Biochemist: This site on a flavodoxin from Negativicutes mixes aromatic rings, charged side chains and exposed loop backbone. A nanobody has to cover the greasy parts while compensating any polar groups that it strips of water.

The target sequence is: MAAGCGTSEKKAEKPDAKPAVKTETATKKAEAASSPGGKKILVAYFSRTGEEYNVGVITKGNTAVVADAIADLTGADKFEIKTVKPYPQNYRETTDIAKKELQDNARPKIVGKPENLKDYDTVFLGYPIWWSDLPMAVYTFLESNDFNGKTIIPFCTSAGSYMTGKESRIADHAKGATVLNKGLGLPGRMSQEDPKAVKNEVEKWLKDIGY

The starting nanobody is: EVQLVESGGGLVQPGGSLRLSCAASGRSVSLLIMAWYRQAPGKGRELVAGITFNGRTDYADSVKGRFTISRDNAKNTLYLQMNSLRPEDTAVYYCVAKVADPGSDISDDPSEYDYWGQGTLVTVSS

Predicted complex (target, then binder):
């Protein structure tokens, strides 16, 4: 698995929201999510399951854990970016395919499109870092859908510190979108080792960016 | 093991240009994520520009449009072309590297880079 893949077993679940906190959070979410027009928020993400280096098979991908936390905290709908041809369960085979796709500037075919994409004014875009880039399937998603007039907010899982600079690359492939440079990057292993910490980091980040 | 040696620093007037070089040995630069860091007097080390193993680049906002990072795989050398230099660009410039792997990326955390050159001084002075 490329960038930021977790190495631990999944153990913790997100806590349930309390009514009072939910009411206050819903007010802030509604204010951020109810930009003029009243449109919904989408979390679109690519995430891998399968064999991870030096750990067993993971059944919930590192980026999916972050995507779930965003959706839980904002009320967003989710769309998982899946390739028509699945990546192998074997870690090394997957990372070799990922490297070749990057070198070839490939666009792996993906399954389906988000229903009613026109109804969303904000799209959280999630991916693991693969060989210092987005997985090529995320470029397929960006190029095969209309993001004109939408705000894209990236988030990623990686092995190291999140770096800026991918926002301009995302913008180049999502014509007419505004891509915020305040994205979130988290260590992939956190998703497996401490999903509660993932939710806490996501909550802090969402407050910082006005959601 | 990777060794990095910078050269090309010096004294330059505002508005001038310099080209820094970093000769790498021990590994091909095509297997590395490389970057330039700088440290101004009394300040911490900061990322200036980075380049991935496959040639994609990223820049600090303060240098975008003025600086260009590049590499020559045949000479195993990293470069920083610095144009339109300003007094605030005065610093010791460091070439840095880490081994590229599936999960790695250019980083603004200096502790993520395993290999550091000795530094080359750039002074921009009126």
């Amino acid at each position: 698995m490329a960038a930021g893949c977790g190495t631990s077993e999944k153990k913790a679940e997100k806590p349930d929201a309390k009514p009072a906190v939910k009411t206050e959070t819903a007010t802030k979410k509604a204010e951020a999510a109810s930009s003029p027009g009243g449109k919904k928020i989408l979390v679109a993400y690519f995430s891998r399951t399968g064999e991870e280096y030096n750990v067993g098979v993971i059944t919930k991908g590192n980026t999916a854990v972050v995507a779930d936390a965003i959706a839980d905290l904002t009320g967003a709908d989710k769309f998982e970016i899946k390739t028509v041809k699945p990546y192998p369960q074997n870690y090394r085979e997957t990372t070799d395919i990922a490297k070749k796709e990057l070198q070839d500037n490939a666009r792996p075919k993906i399954v389906g499109k988000p229903e009613n994409l026109k109804d969303y004014d904000t799209v959280f875009l999630g991916y693991p870092i693969w060989w210092s880039d987005l997985p090529m399937a995320v470029y397929t998603f960006l190029e095969s859908n209309d993001f004109n007039g939408k705000t894209i907010i990236p988030f990623c899982t990686s092995a190291g510190s999140y770096m800026t600079g991918k926002e301009s690359r995302i913008a180049d492939h999502a014509k007419g979108a505004t891509v915020l440079n305040k994205g979130l990057g988290l260590p992939g292993r956190m998703s497996q080792e401490d999903p509660k910490a993932v939710k806490n980091e996501v909550e802090k980040w969402l407050k910082d960016i006005g959601y | 093991e990777v060794q990095l040696v910078e050269s090309g620093g010096g004294l330059v007037q505002p508005g001038g240009s310099l080209r820094l070089s970093c000769a790498a040995s021990g590994r091909s630069v095509s297997l590395l994520i490389m970057a330039w860091y700088r440290q101004a007097p009394g300040k911490g080390r900061e990322l200036v520009a980075g380049i991935t193993f496959n040639g994609r680049t990223d820049y600090a906002d303060s240098v975008k449009g003025r600086f260009t990072i590049s590499r020559d795989n045949a000479k195993n050398t990293l470069y920083l072309q610095m144009n339109s230099l300003r007094p605030e660009d005065t610093a010791v410039y460091y070439c840095v590297a880490k081994v590229a792997d599936p999960g790695s990326d250019i980083s603004d955390d200096p502790s993520e880079y395993d290999y550091w050159g000795q530094g080359t001084l750039v002074t921009v002075s009126s």

Structural biologist: The structures and binding effects here all come from computation, not from measurement at the bench. Numbering runs sequentially along each chain, without an antibody scheme. At the start, the binder's CDR2 lies against target Leu102, Trp131 and Ser132, while CDR3 hydrogen-bonds to the target loops around Trp131 and Ala159.

Biochemist: What does E112Y do in CDR3?

Structural biologist: It is predicted to leave binding about the same, so the starting design remains the current lead. Binder Glu112 rests against target Gly160 and Ser161 and hydrogen-bonds to the serine, whereas tyrosine finds no stable partner. The hydrogen bonds from binder Arg56 to target Ser132 and binder Gly103 to target Ala159 also disappear. The contacts don't explain why these losses cost so little.

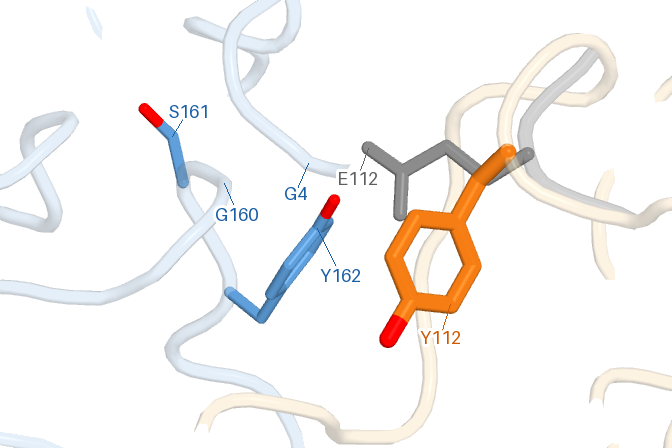
The E112Y change, with the old side chain in gray, the new one in orange, and target Gly160, Ser161 and Tyr162 in blue. Each close-up shows one of several predicted models, with close polar atoms joined by dashes; the text goes by what most predictions agree on, which may be fewer bonds.

Biochemist: And R56I, in CDR2?

Structural biologist: That change is predicted to boost binding and gives us a new lead. Arginine hydrogen-bonds to the backbone of target Ser132, but puts its positive charge near target Lys166 and Arg169. Isoleucine lies against target Asp133 and Arg169 with no charge, so relief of repulsion is a likely reason. The pose also shifts, bringing binder Asn54 onto target Leu102 and binder Asp58 onto target Gly165.

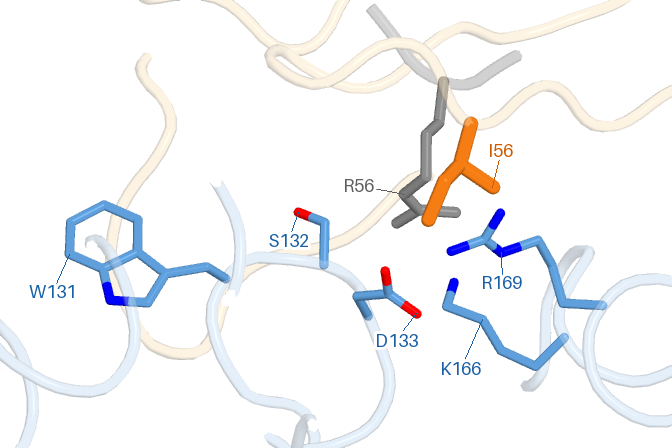
R56I beside target Ser132, Asp133, Lys166 and Arg169.

Biochemist: What about D58A, further along that loop?

Structural biologist: Predicted binding is essentially unchanged, and the current lead keeps Asp58. The aspartate hydrogen-bonds to target Thr164 and the Gly165 backbone, while alanine touches target Met163 instead. Perhaps those bonds are worth little more than bonds to water.

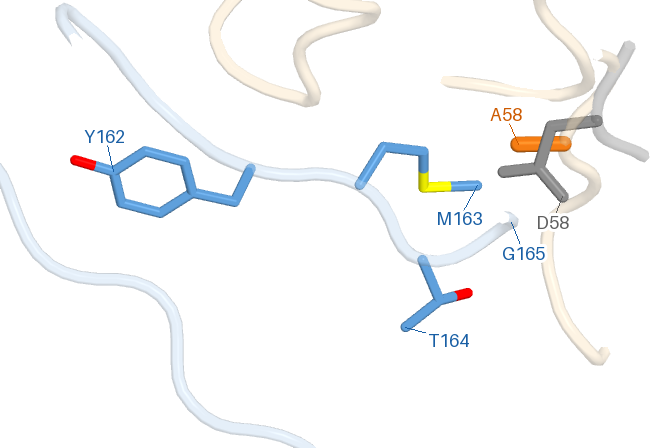
D58A with target Met163, Thr164 and Gly165.

Biochemist: How does P102F fare in CDR3?

Structural biologist: This variant is expected to be a stronger binder, and it becomes the current lead. Proline contacts target Thr95 and Trp131 and forms a main-chain hydrogen bond with Trp131. Phenylalanine preserves all that and also reaches target Tyr91, Ala98 and Trp130. Its broad ring probably buries more of the hydrophobic patch between the helix and the tryptophan loop.

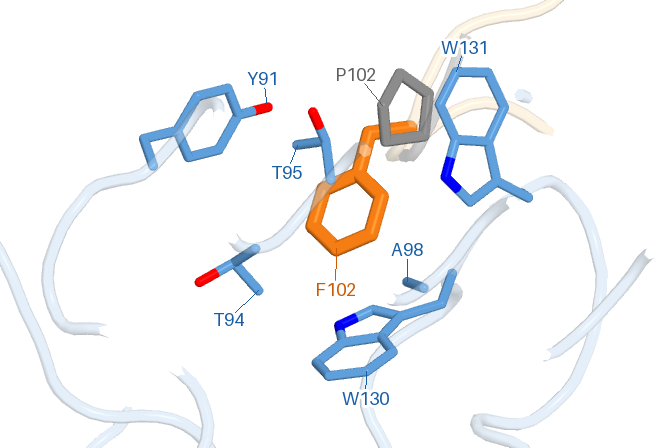
P102F, with the old binder laid onto the new pose, among target Tyr91, Thr95, Ala98, Trp130 and Trp131.

Biochemist: What happens with I106W, also in CDR3?

Structural biologist: It is predicted to diminish binding and is dropped. Isoleucine only grazes target Tyr162, while tryptophan settles against target Thr164. A small polar residue may offer too little to repay accommodating such a large ring.

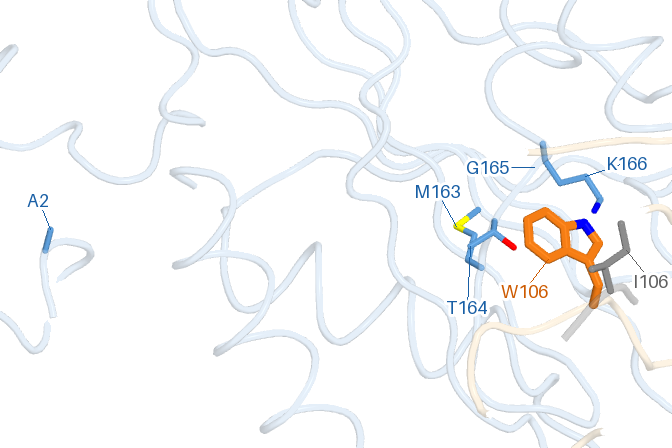
I106W near target Met163, Thr164, Gly165 and Lys166.

Biochemist: And I106Y?

Structural biologist: This too is expected to be a weaker binder than the current lead, so Ile106 stays. Tyrosine likewise trades the light touch on target Tyr162 for contact with Thr164. Both trials suggest that a compact aliphatic side chain suits this part of CDR3, though the contacts alone don't show why.

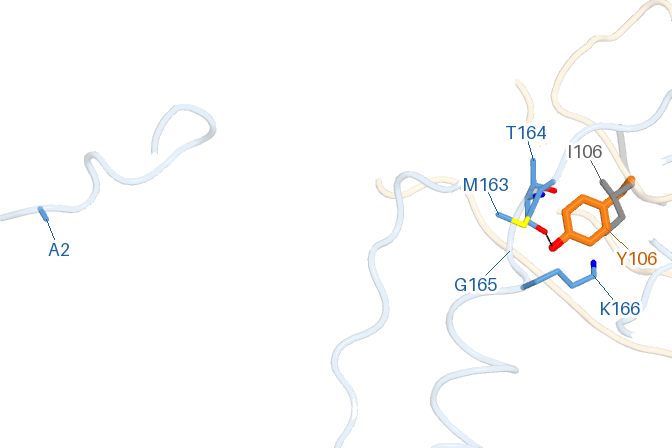
I106Y near target Met163, Thr164, Gly165 and Lys166.

Biochemist: Back in CDR2, what does N54P do?

Structural biologist: Proline there is predicted to diminish binding, so it isn't kept. Asparagine lightly brushes target Leu102, Trp131 and Asp133. Proline sits against Leu102, and binder Phe53 gains contact with target Lys99. Added packing doesn't account for a loss, but proline restricts the backbone and removes its amide hydrogen, which may strain the loop.

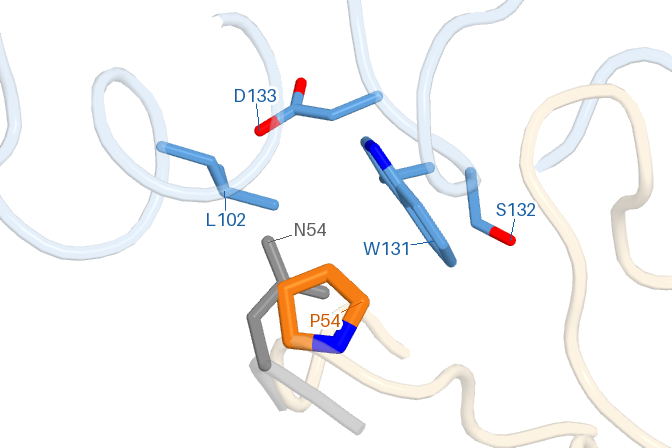
N54P with target Leu102, Trp131, Ser132 and Asp133.

Biochemist: How about D108I in CDR3?

Structural biologist: It is expected to bind about as well as the current lead, which stays in place. Aspartate skims target Tyr162, whereas isoleucine contacts target Ser161 and makes a main-chain hydrogen bond with it. Meanwhile binder Asp105 loses contact with target Ile129, so gain and loss may cancel.

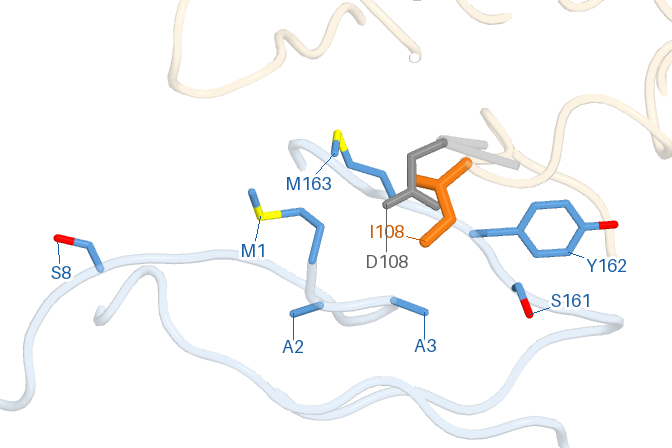
D108I beside target Ser161, Tyr162 and Met163.

Biochemist: What do T52N and F53Y do together in CDR2?

Structural biologist: The pair is predicted to boost binding, and both enter the current lead. Asn52 keeps threonine's contact with target Ser132 and adds a hydrogen bond to its backbone. Tyr53 leans on target Trp131 just as phenylalanine does. Binder Asn54 now hydrogen-bonds to the backbone of target Trp131 and Ser132, and binder Lys98 meets target Tyr162, although binder Ile56 leaves target Asp133. Better pairing of amides with exposed backbone is a plausible reason, but neither change can be credited alone.

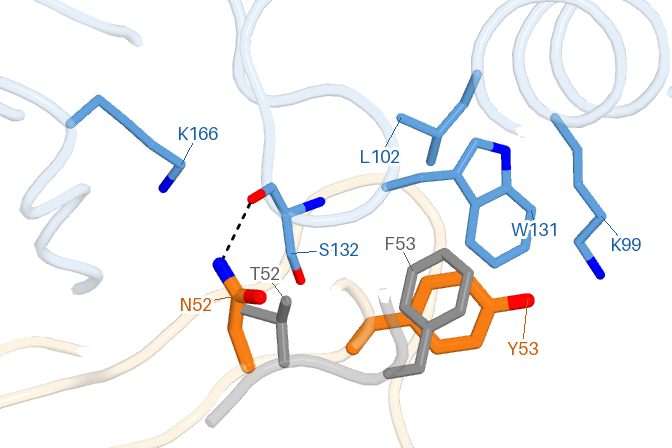
T52N and F53Y with target Lys99, Leu102, Trp131 and Ser132.

Biochemist: Returning to CDR3, what about F102S?

Structural biologist: The serine variant is expected to be a much weaker binder and is set aside. It retains the main-chain bond to target Trp131 and contact with Thr95 and Trp131, but cannot reach Tyr91, Ala98 or Trp130. A small polar side chain presumably leaves much of that patch uncovered.

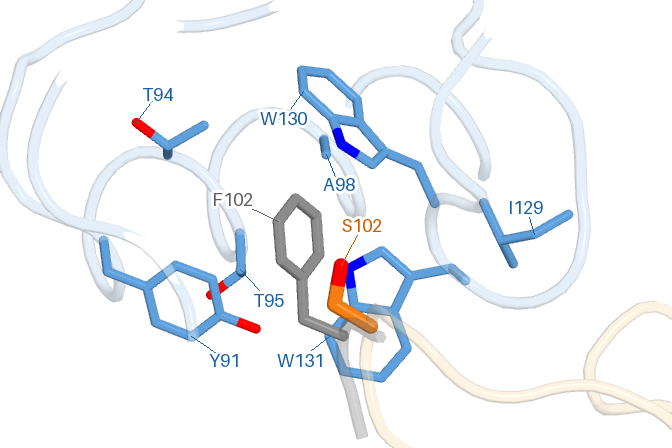
F102S among target Tyr91, Thr95, Ala98, Trp130 and Trp131.

Biochemist: And F102V?

Structural biologist: Valine is also predicted to diminish binding sharply, so Phe102 stays. It holds target Thr95, Trp130 and Trp131 but misses Tyr91 and Ala98. Binder Lys98 also loses target Tyr162, and binder Glu112 loses its bond to the target Ser161 backbone. Hydrophobicity without reach seems insufficient.

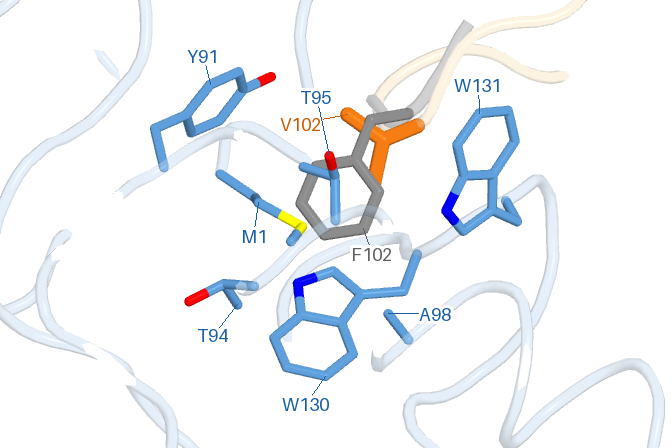
F102V among target Tyr91, Thr95, Ala98, Trp130 and Trp131.

Biochemist: What does K98W do at the base of CDR3?

Structural biologist: That design is expected to be a weaker binder and isn't carried forward. Lysine lies against target Tyr162 and hydrogen-bonds to it, while tryptophan contacts target Ala159 instead. Binder Ser104 also loses Tyr162, and binder Ile106 and Asp108 lose their interactions with target Met163. The rigid ring may disturb how CDR3 sits along this target loop.

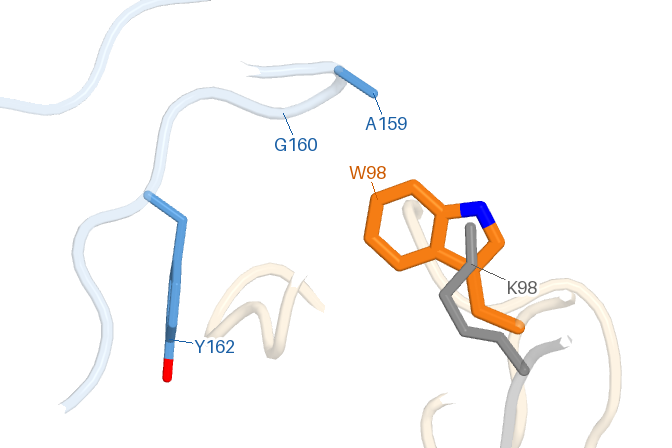
K98W with target Ala159, Gly160 and Tyr162.

Biochemist: How about Y53W in CDR2 with D101R in CDR3?

Structural biologist: Together they are predicted to diminish binding greatly, and neither is kept. Trp53 retains tyrosine's contact with target Trp131, bonds to its backbone and reaches target Lys99 and Leu102. Binder position 101 hardly meets Trp131 with either side chain. Elsewhere, binder Asp58 gains target Thr164, but binder Asn54 and Lys98 lose hydrogen bonds to target Ser132 and Tyr162, and binder Ile56 leaves target Lys166. Either the bulk or the charge reversal could be unsettling the loops.

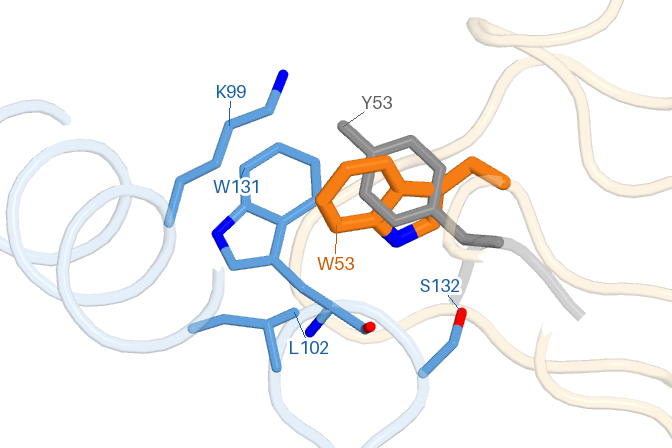
Y53W beside target Lys99, Leu102, Trp131 and Ser132.

Biochemist: What comes of F102L?

Structural biologist: It is expected to be a far weaker binder, leaving the current lead unchanged. Leucine keeps phenylalanine's target contacts except Ala98. Binder Asn54 swaps its bond to target Ser132 for one to Asp133, and binder Lys98 loses target Tyr162. A branched side chain may fill the patch less well than a flat ring, with effects on neighboring contacts.

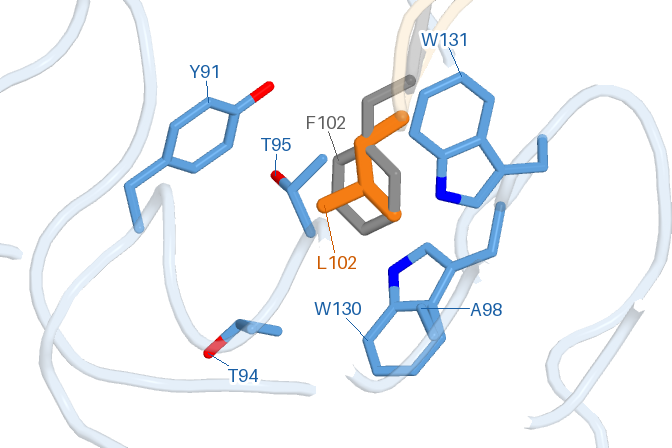
F102L among target Tyr91, Thr95, Ala98, Trp130 and Trp131.

Biochemist: And D101T with D109A, both in CDR3?

Structural biologist: This combination is predicted to diminish binding severely, so both aspartates stay. Position 101 only grazes target Trp131 before and after, and position 109 stays at the fringe of target Ser161, with alanine also brushing Tyr162. Yet the pose shifts. Binder Asn52 moves its hydrogen bond from target Ser132 to Trp131, binder Asn54 loses its bonds to both, and binder Tyr53 meets target Lys99. One or both aspartates may support the binding geometry indirectly.

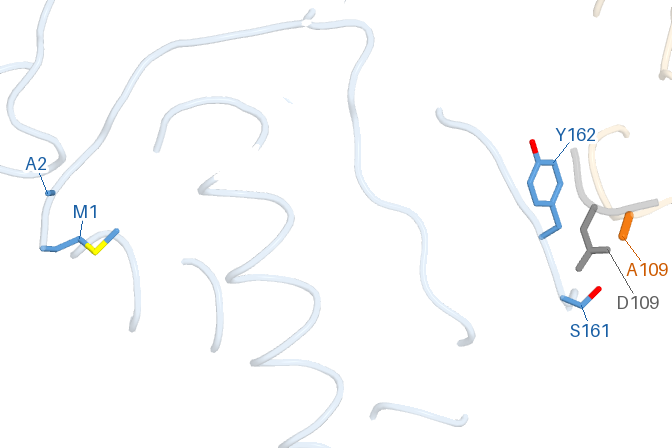
D109A near target Ser161 and Tyr162.

Biochemist: What does F102D do?

Structural biologist: The aspartate variant is expected to be a much weaker binder and is discarded. It has no reliable modelled pose, so its contacts can't be described. Putting a short, charged group where phenylalanine covers target Tyr91, Trp130 and Trp131 would probably carry a heavy desolvation cost.

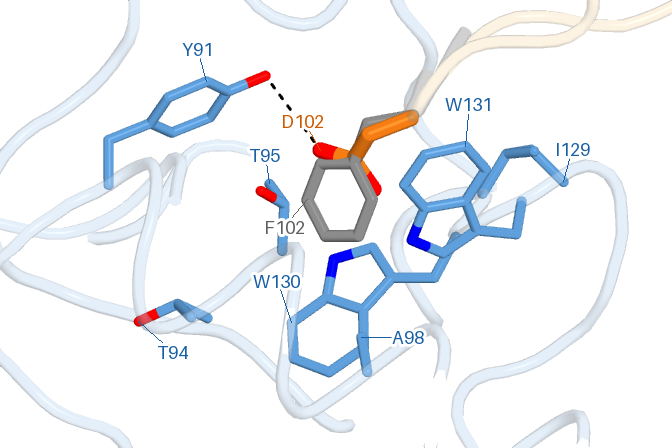
F102D with target Tyr91, Thr95, Ala98, Trp130 and Trp131.

Biochemist: What about N52Y in CDR2 with E112D in CDR3?

Structural biologist: They are predicted to diminish binding by a wide margin, and neither is adopted. In the current lead, Asn52 bonds to the target Ser132 backbone, and Glu112 to target Ser161 and Tyr162. The variant can't be placed with confidence. Tyrosine might crowd the loop, or aspartate might fall short of its partners, but this trial can't distinguish them.

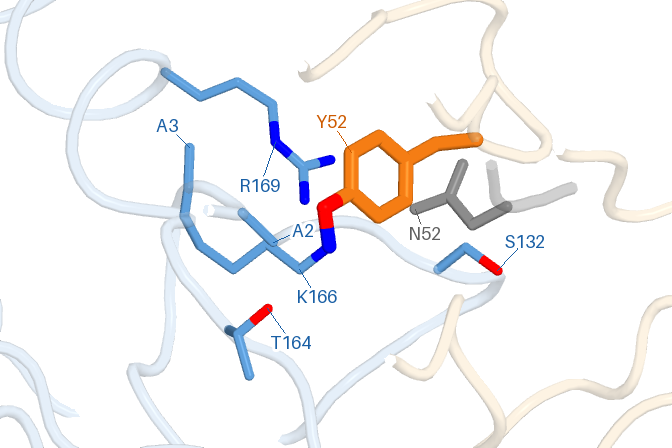
N52Y near target Ser132, Thr164, Lys166 and Arg169.

Biochemist: And Y53R together with F102M?

Structural biologist: The result is expected to be a weaker binder, so the current lead stands. Arg53 gives up tyrosine's contact with target Trp131 and brings positive charge near target Lys99. Met102 reaches the same target residues as phenylalanine, though binder Lys98 loses target Tyr162 and binder Asp108 loses target Met163. Methionine's reach may explain why this loss is milder than with the other replacements of Phe102. Repulsion, loss of a ring or both could cause the decline.

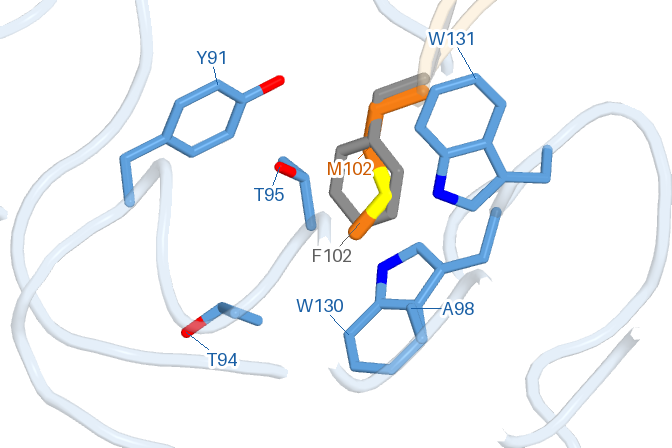
F102M among target Tyr91, Thr95, Ala98, Trp130 and Trp131.

Biochemist: Which design comes out best overall?

Structural biologist: The one carrying T52N, F53Y, R56I and P102F. It is expected to be a far stronger binder than the start, and its interface is modelled with confidence.

Its sequence is: EVQLVESGGGLVQPGGSLRLSCAASGRSVSLLIMAWYRQAPGKGRELVAGINYNGITDYADSVKGRFTISRDNAKNTLYLQMNSLRPEDTAVYYCVAKVADFGSDISDDPSEYDYWGQGTLVTVSS

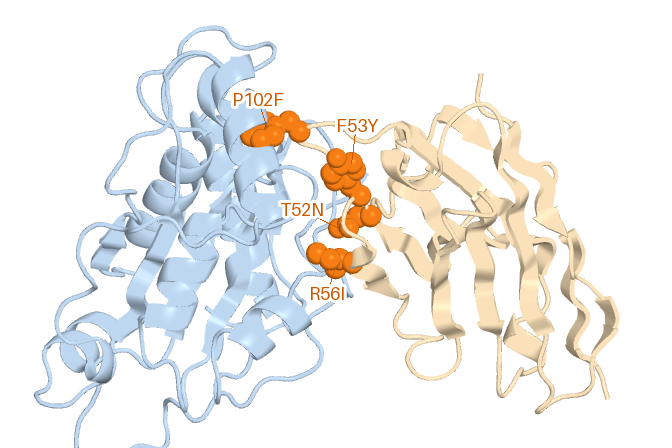
The whole final complex, with the target in pale blue, the binder in pale orange and the side chains that differ from the start as orange spheres.

Biochemist: So what does this target want from a binder?

Structural biologist: Most clearly, the predictions favor phenylalanine at binder position 102, spanning target Tyr91, Thr95, Ala98, Trp130 and Trp131. In CDR2, they favor an uncharged, hydrophobic residue at 56 beside target Lys166 and Arg169, with asparagines at 52 and 54 bonding to the tryptophan loop's backbone and Tyr53 against target Trp131.

In CDR3, the favored design keeps the main-chain bonds from Gly103, Ser104 and Ile106, the salt bridge from Asp105 to target Lys166, and the long polar side chains of Lys98 and Glu112 on target Tyr162, although position 112 tolerates tyrosine in the starting design.

The predictions argue against small, branched or charged residues at binder position 102, large aromatics at 98 or 106, and proline at 54. From paired changes only, they also suggest caution over positive charge at 53 and over replacing Asp101 or Asp109. A new local contact is best judged by what it preserves across the rest of the interface.